Binder variants against ribosome modulation factor

The target is ribosome modulation factor from Burkholderiaceae, and the binder is a 66-residue, three-helix minibinder. The site poses a mixed chemical problem. Exposed tryptophan, tyrosine, phenylalanine and leucine side chains want to be covered, but they sit among acidic residues and a few arginines that need polar or charged partners. A binder has to bury the first group without leaving the second unpaired.

No assay stands behind this page: the structures and the binding outcomes alike were computed by a model that predicts structures.

Target sequence: MDNNGDYWEYIAAEARQAVMQGRSKEDCPYPAGSREAWLWAEEYEVARLAPYFQAGSEAAQNGISWTACPSLPEDMRARWLLGWDYESGELQFAAFRKIEISGRTDMLIA

Starting binder sequence: MIKEIYEKYGTVIEKAIKNNTPEEAKSFLRIIKEEVLYTYPFTKKEKAEVHDIFFYFYQKIEALEN

In silico complex, binder last:
Amino acid sequence: MDNNGDYWEYIAAEARQAVMQGRSKEDCPYPAGSREAWLWAEEYEVARLAPYFQAGSEAAQNGISWTACPSLPEDMRARWLLGWDYESGELQFAAFRKIEISGRTDMLIA
Amino acid sequence: MIKEIYEKYGTVIEKAIKNNTPEEAKSFLRIIKEEVLYTYPFTKKEKAEVHDIFFYFYQKIEALEN
């Protein structure tokens, strides 16, 4: 298998599977500091938060306002809002869009 | 397309690094990477290049912690 993209997709799939199996992020199979460990950890977080992105997307599909976002921890709420934003096309919560429009860096943290 | 993304988002990421703690900057970096990958219809090869760009910035943030 010589395709570099296939290798990175394999690592991402491992991380997603770890989330589905309820495994800890400390179960990363790659050496600390490696590029593989970084990608695994990043994809682990994406997969952990994906249900909230999907829930926000579904709310927008159903015409539900973002103000109806349920009470959630900050990271989950941010993903819900992002899913809502991309589905609705409003782009109110997308960080790169806010910077392009407002020039405000403090909005990057939210 | 990859070069333009690096030039556009490099400035945003440098501002995030400057104005925030390293931990906050890493969280922002992940959010921007996800937004870039969502926004553009990258090929598999291009996605690998995007990960390389964001890993470069991640290492830059790691260096600031020391």

In the starting model, binder helix 2 ran past target residues Trp38, Glu42, Val46, Arg79 and Tyr86. Helix 3 covered Trp8, Arg35 and Trp38, with Lys44 paired to Asp6. Helix 1 lay nearer the target's C-terminal end. Each variant below was built on the running best, which at first was the starting design.

1. The first variant carried one substitution, Asp52Asn, in helix 3 of the binder. Asp52 had formed a salt bridge with target Arg35. The variant was predicted to bind about as well as the starting design, which stayed the running best. Asn52 still hydrogen-bonded to Arg35, so a polar partner of similar size probably sufficed here, even without the charge.

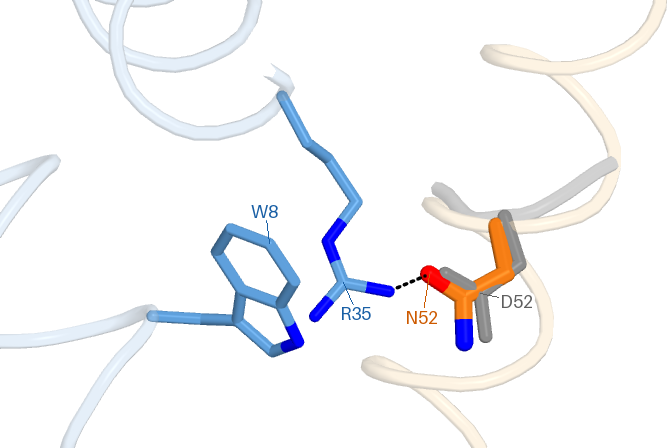
Asp52Asn beside target Trp8 and Arg35, with the old side chain in gray, the new one in orange and target residues in blue. Each close-up shows one of several predicted models, with close polar atoms joined by dashes; only those that persist from model to model count as bonds in the text.

2. Asp52Tyr tested the same position, again replacing the partner of target Arg35. This substitution was expected to hurt, and it was not kept. The model could not place the new interface with confidence, so there are no new contacts to read. Since asparagine had been tolerated without a charge, the bulk of tyrosine is the likelier problem.

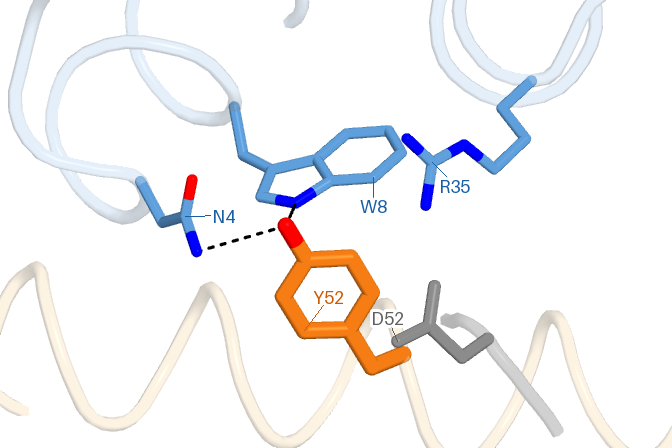
Asp52Tyr, with target Asn4, Trp8 and Arg35.

3. Tyr58Met changed a helix 3 residue whose ring had packed against target Trp38. The variant was predicted to bind worse than the starting design, which again carried forward. No reliable arrangement emerged for Met58. A plausible reason is the loss of an aromatic ring facing the tryptophan.

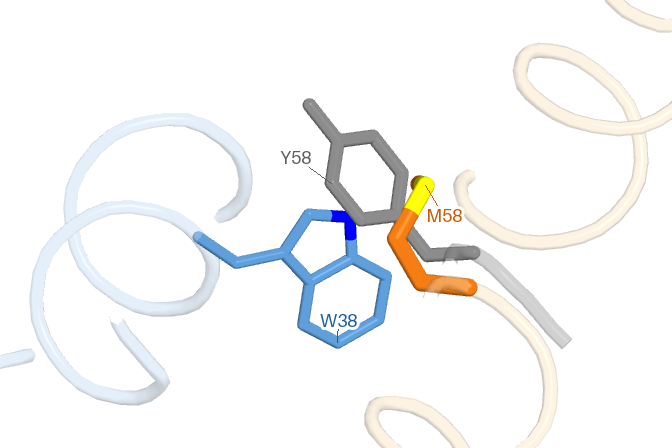
Tyr58Met, with target Trp38.

4. Two helix 2 substitutions came together: Glu34Gln and Tyr38Ser. Glu34 had packed on target Val46 and paired with Arg79, while Tyr38 had packed on Tyr86. Together they were expected to hurt, and the running best was unchanged. The new interface was not confidently modelled. Glutamine gives up a charge and serine gives up a ring, but this pair cannot show which loss mattered.

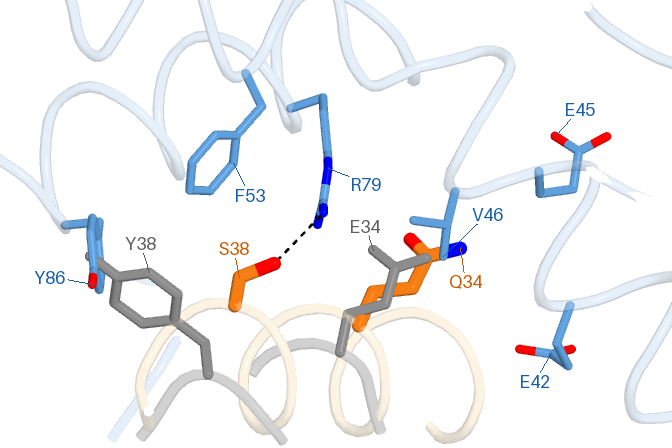
Glu34Gln and Tyr38Ser, with target Glu42, Glu45, Val46, Phe53, Arg79 and Tyr86.

5. Asn19Thr in helix 1 was combined with Glu35Trp in helix 2. Asn19 had hydrogen-bonded to target Thr105. Glu35 had packed on Tyr86, Ala94 and Phe96, and its side chain had bonded to the backbone of Ala95 and Phe96. Predicted binding was about level with the starting design, which was retained. Thr19 held no lasting contact, while Trp35 packed on Leu82 and Tyr86. That aromatic packing may have offset the lost hydrogen bonds.

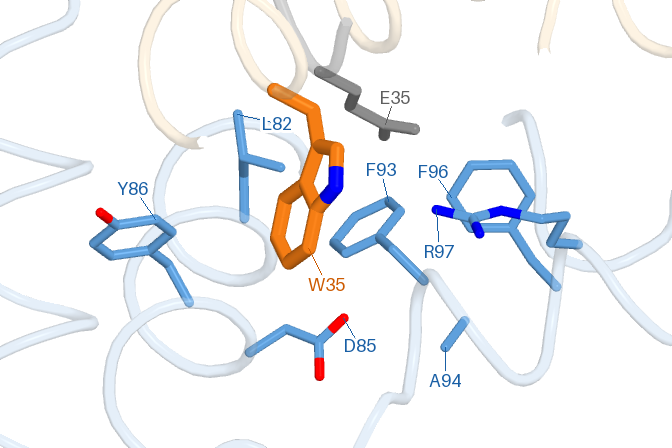
Glu35Trp, with target Leu82, Asp85, Tyr86, Phe93, Ala94, Phe96 and Arg97.

6. This variant joined Phe28Tyr and Glu34Tyr in helix 2 with Asp52Ser in helix 3. Phe28 had only grazed target Ala95 and Ile99; Glu34 had paired with Arg79, and Asp52 with Arg35. The trio was predicted to bind worse and was dropped. Its interface could not be modelled with confidence. Two acids facing arginines were lost at once, a likely cost, though the three effects cannot be separated.

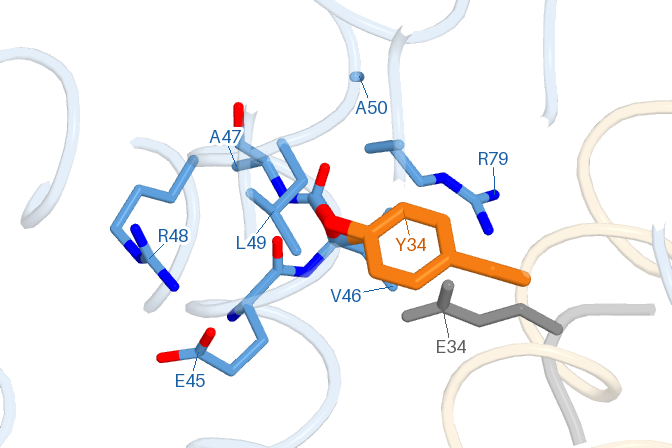
Glu34Tyr, with target Glu45, Val46, Ala47, Arg48, Leu49, Ala50 and Arg79.

7. Arg30Ser and Glu35Tyr were made together in helix 2. Arg30 had packed on target Glu42 and Glu45 and paired with Glu42; Glu35 had the contacts described in variant 5. The double variant was predicted to bind better than the starting design and became the running best. Ser30 hydrogen-bonded to Glu42, and Tyr35 packed on Leu82 and Leu91. The binder also shifted: Glu34 gained packing on Leu82 and Tyr38 on Phe53, while Tyr9 lost Phe96. An aromatic residue at 35 probably suits this greasy patch, but the gain belongs to the pair.

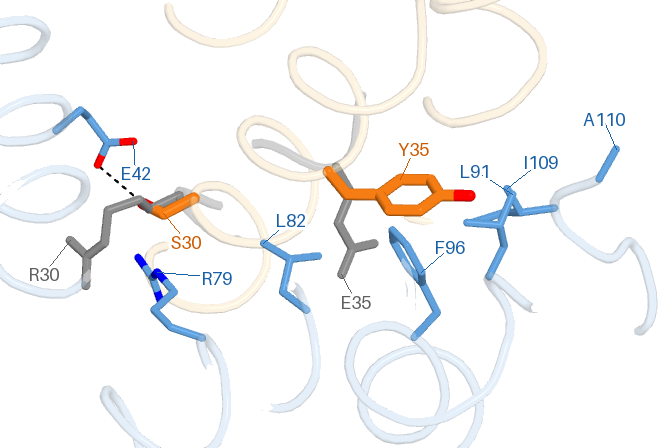
Arg30Ser and Glu35Tyr, with target Glu42, Arg79, Leu82, Leu91, Phe96, Ile109 and Ala110.

8. Tyr38Arg was tried alone in helix 2. In the shifted pose, Tyr38 packed on target Phe53 and Tyr86, and its backbone hydrogen-bonded to Tyr86. The substitution was expected to help by a large margin, and it was carried forward. Arg38 packed on the same two rings, without the listed backbone bond. A long, positively charged side chain can lie against aromatic rings, but the contacts alone do not explain so large a gain.

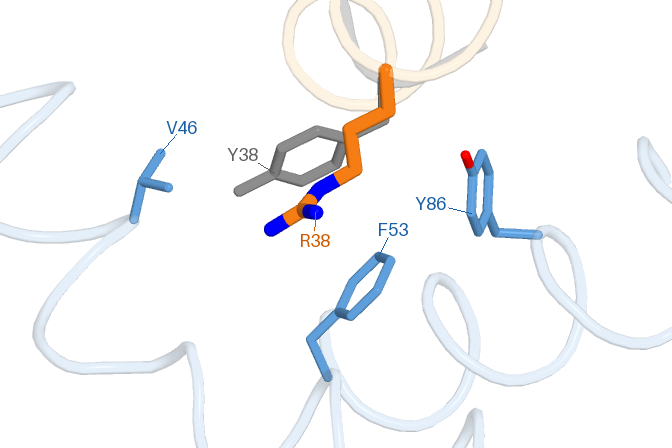
Tyr38Arg, with target Val46, Phe53 and Tyr86.

9. Phe55Trp enlarged a helix 3 side chain that had packed on target Arg35 and Trp38. It was predicted to bind better than the running best and replaced it. Trp55 touched the same two residues. The likely benefit is a broader aromatic surface over them.

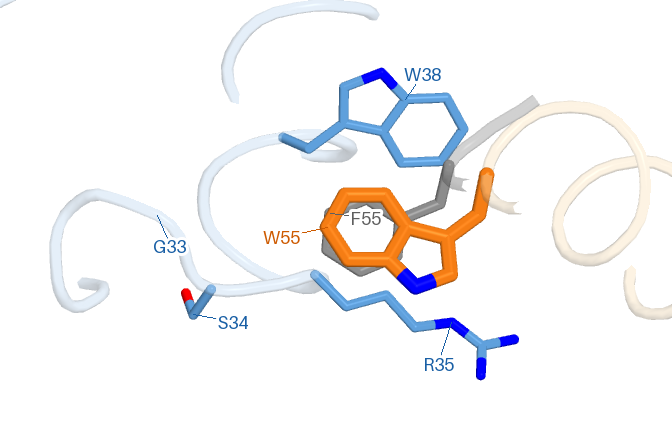
Phe55Trp, with target Gly33, Ser34, Arg35 and Trp38.

10. Ser30Tyr in helix 2 was paired with Ala48Tyr in helix 3. Ser30 had hydrogen-bonded to target Glu42, and Ala48 had packed on Asn4. Predicted binding fell sharply, so the running best stayed in place. Neither tyrosine could be placed reliably. Two small residues had become bulky ones, and crowding is a reasonable suspicion, though either could be to blame.

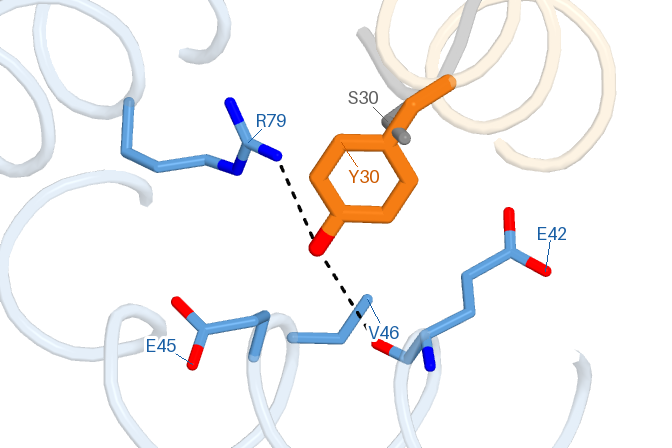
Ser30Tyr, with target Glu42, Glu45, Val46 and Arg79.

11. Lys33Asn in helix 2 came with Tyr58Trp in helix 3. Lys33 had packed on target Trp38 and paired with Glu42; Tyr58 had also packed on Trp38. The pair was predicted to bind worse and was set aside. Asn33 made only slight contact with Trp38 and Glu42, whereas Trp58 kept its packing. The shorter, uncharged residue at 33 is the more visible loss, but the cause was not isolated.

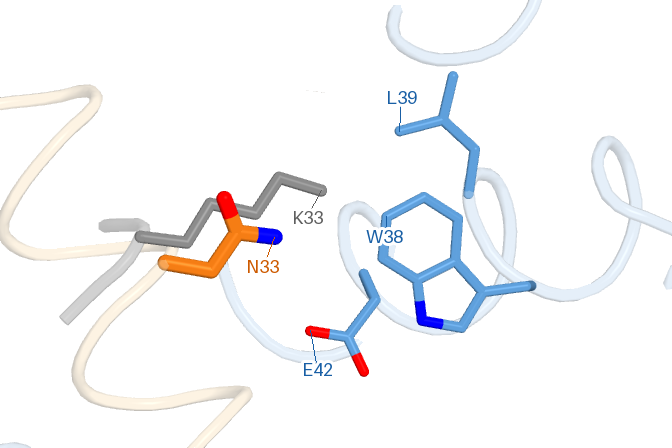
Lys33Asn, with target Trp38, Leu39 and Glu42.

12. Three substitutions arrived together: Lys33Arg in helix 2, and Lys47Arg and His51Asn in helix 3. Lys33 had packed on target Trp38 and paired with Glu42, Lys47 had only brushed Glu9, and His51 had packed on Trp8 and Leu39. The triple variant was expected to help and became the running best. Arg33 kept Trp38 and paired with Glu43, Arg47 paired with Glu9, and Lys44 gained packing on Asp6. Asn51 touched Trp38 and Leu39 only lightly. Better charge pairing with the acids is the likely gain, though no single substitution can claim it.

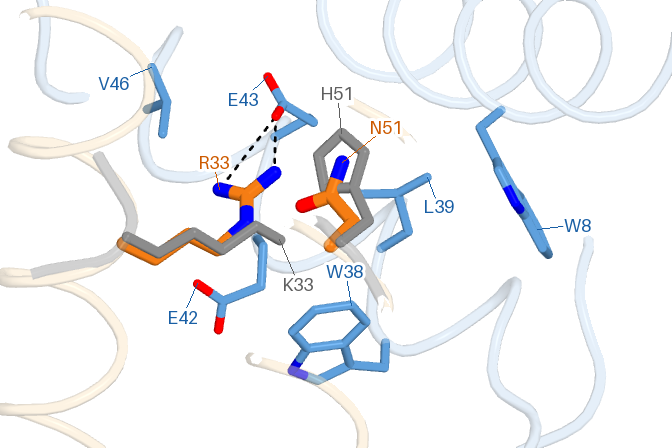
Lys33Arg and His51Asn, with target Trp8, Trp38, Leu39, Glu42, Glu43 and Val46.

13. Asn19Leu in helix 1 was joined to Arg33His in helix 2. Asn19 had packed on target Ile109, and Arg33 on Trp38 with a salt bridge to Glu43. Predicted binding was worse, and the running best held. Leu19 made only faint contacts with Ile99, Ser102 and Gly103. His33 kept Trp38 and hydrogen-bonded to Glu42, but Tyr35 lost its bonds to the backbone of Gly89 and Glu90. Histidine is a weaker positive partner than arginine, which may have contributed.

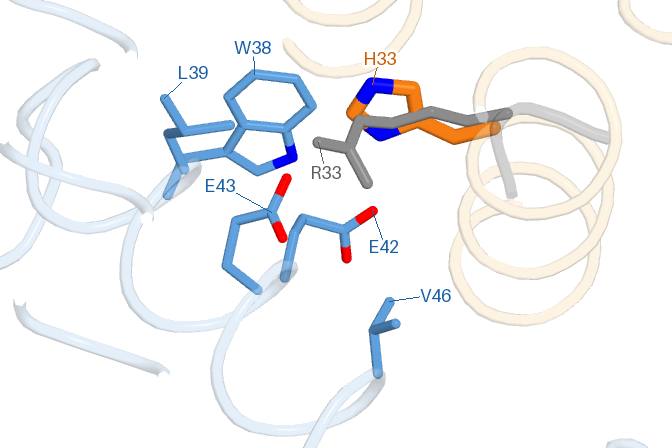
Arg33His, with target Trp38, Leu39, Glu42, Glu43 and Val46.

14. Asn51Gln and Tyr58Phe were made together in helix 3. Asn51 had lightly touched target Trp38 and Leu39, and Tyr58 had packed on Trp38. The pair was expected to hurt and was not adopted. Gln51 remained a light contact, now also near Glu43, and Phe58 still packed on Trp38. Elsewhere, Tyr35 lost its bonds to the backbone of Gly89 and Glu90. The direct contacts do not explain the drop.

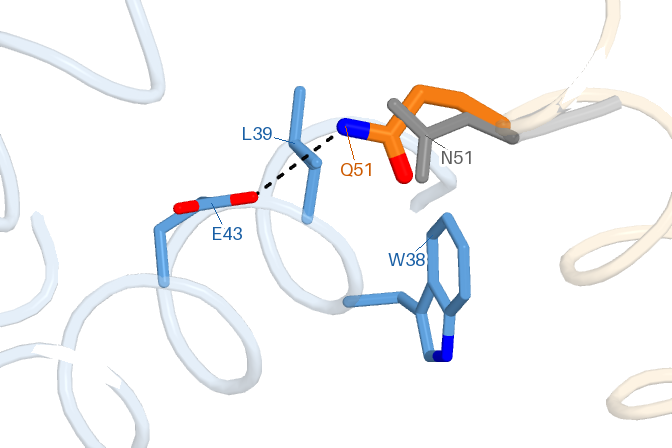
Asn51Gln, with target Trp38, Leu39 and Glu43.

15. Arg33His was then tested alone, against the same Trp38 packing and Glu43 salt bridge. It was predicted to bind worse, so Arg33 was retained. His33 again packed on Trp38 and hydrogen-bonded to Glu42, while Tyr35 lost the same two backbone bonds. With no other substitution present, the loss can be assigned to this one, probably through the missing salt bridge.

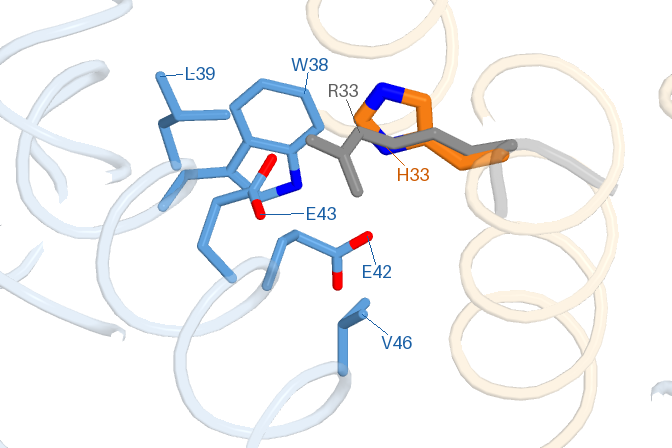
Arg33His on its own, with target Trp38, Leu39, Glu42, Glu43 and Val46.

16. Glu34Leu replaced a helix 2 acid that had packed on target Val46 and Leu82 and paired with Arg79. The variant was predicted to bind worse, leaving the running best as it was. Leu34 packed on Val46, Phe53 and Arg79, but the binder shifted and Tyr35 lost its packing on Leu82 and its bond to the backbone of Gly89. Greasy contact probably could not repay the lost charge pair.

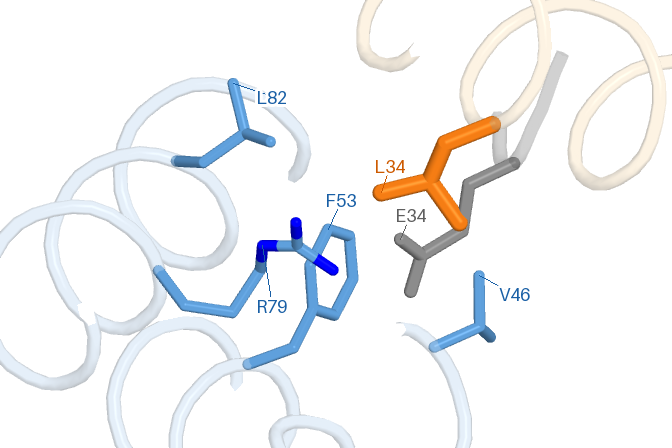
Glu34Leu, with target Val46, Phe53, Arg79 and Leu82.

The overall best was therefore variant 12, which also carries the substitutions kept from variants 7, 8 and 9. It was predicted to bind far better than the starting design, with a confidently modelled interface.

Final binder sequence: MIKEIYEKYGTVIEKAIKNNTPEEAKSFLSIIREYVLRTYPFTKKERAEVNDIFWYFYQKIEALEN

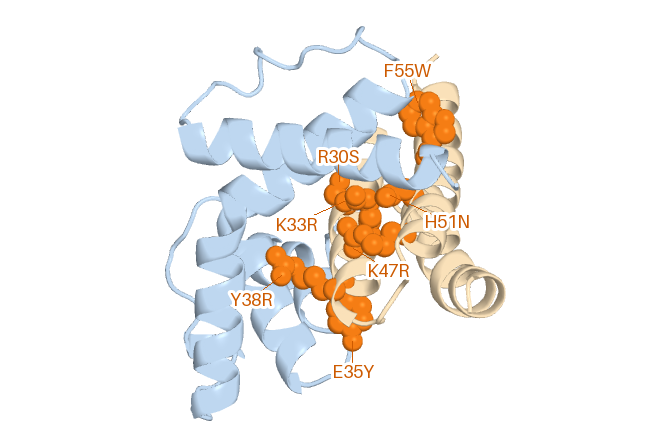
The final complex, with the target in pale blue, the binder in pale orange and the substituted side chains as orange spheres.

What the predictions favor at this site is a binder that covers the rings and answers each charge. Around target Trp38, they favor tryptophan at 55 and tyrosine at 58; methionine at 58 was expected to hurt, while phenylalanine and tryptophan there were tried only in losing combinations. Position 33 favors arginine, which reaches both Trp38 and Glu43, over histidine. Position 34 favors glutamate opposite Arg79, and position 38 favors arginine against Phe53 and Tyr86. At 35, tyrosine suits the patch around Leu82 and Leu91, though it was tested only alongside Ser30.

Position 52 wants a compact polar residue facing Arg35: aspartate or asparagine, not tyrosine. Lys44 and Arg47 answer the acids Asp6 and Glu9, although the value of Arg47 was never isolated. The main things to avoid are trading a paired charge for a greasy side chain at 34 and putting a bulky ring at 52. Tyrosines at 30 and 48 also look risky, but they were only tried together.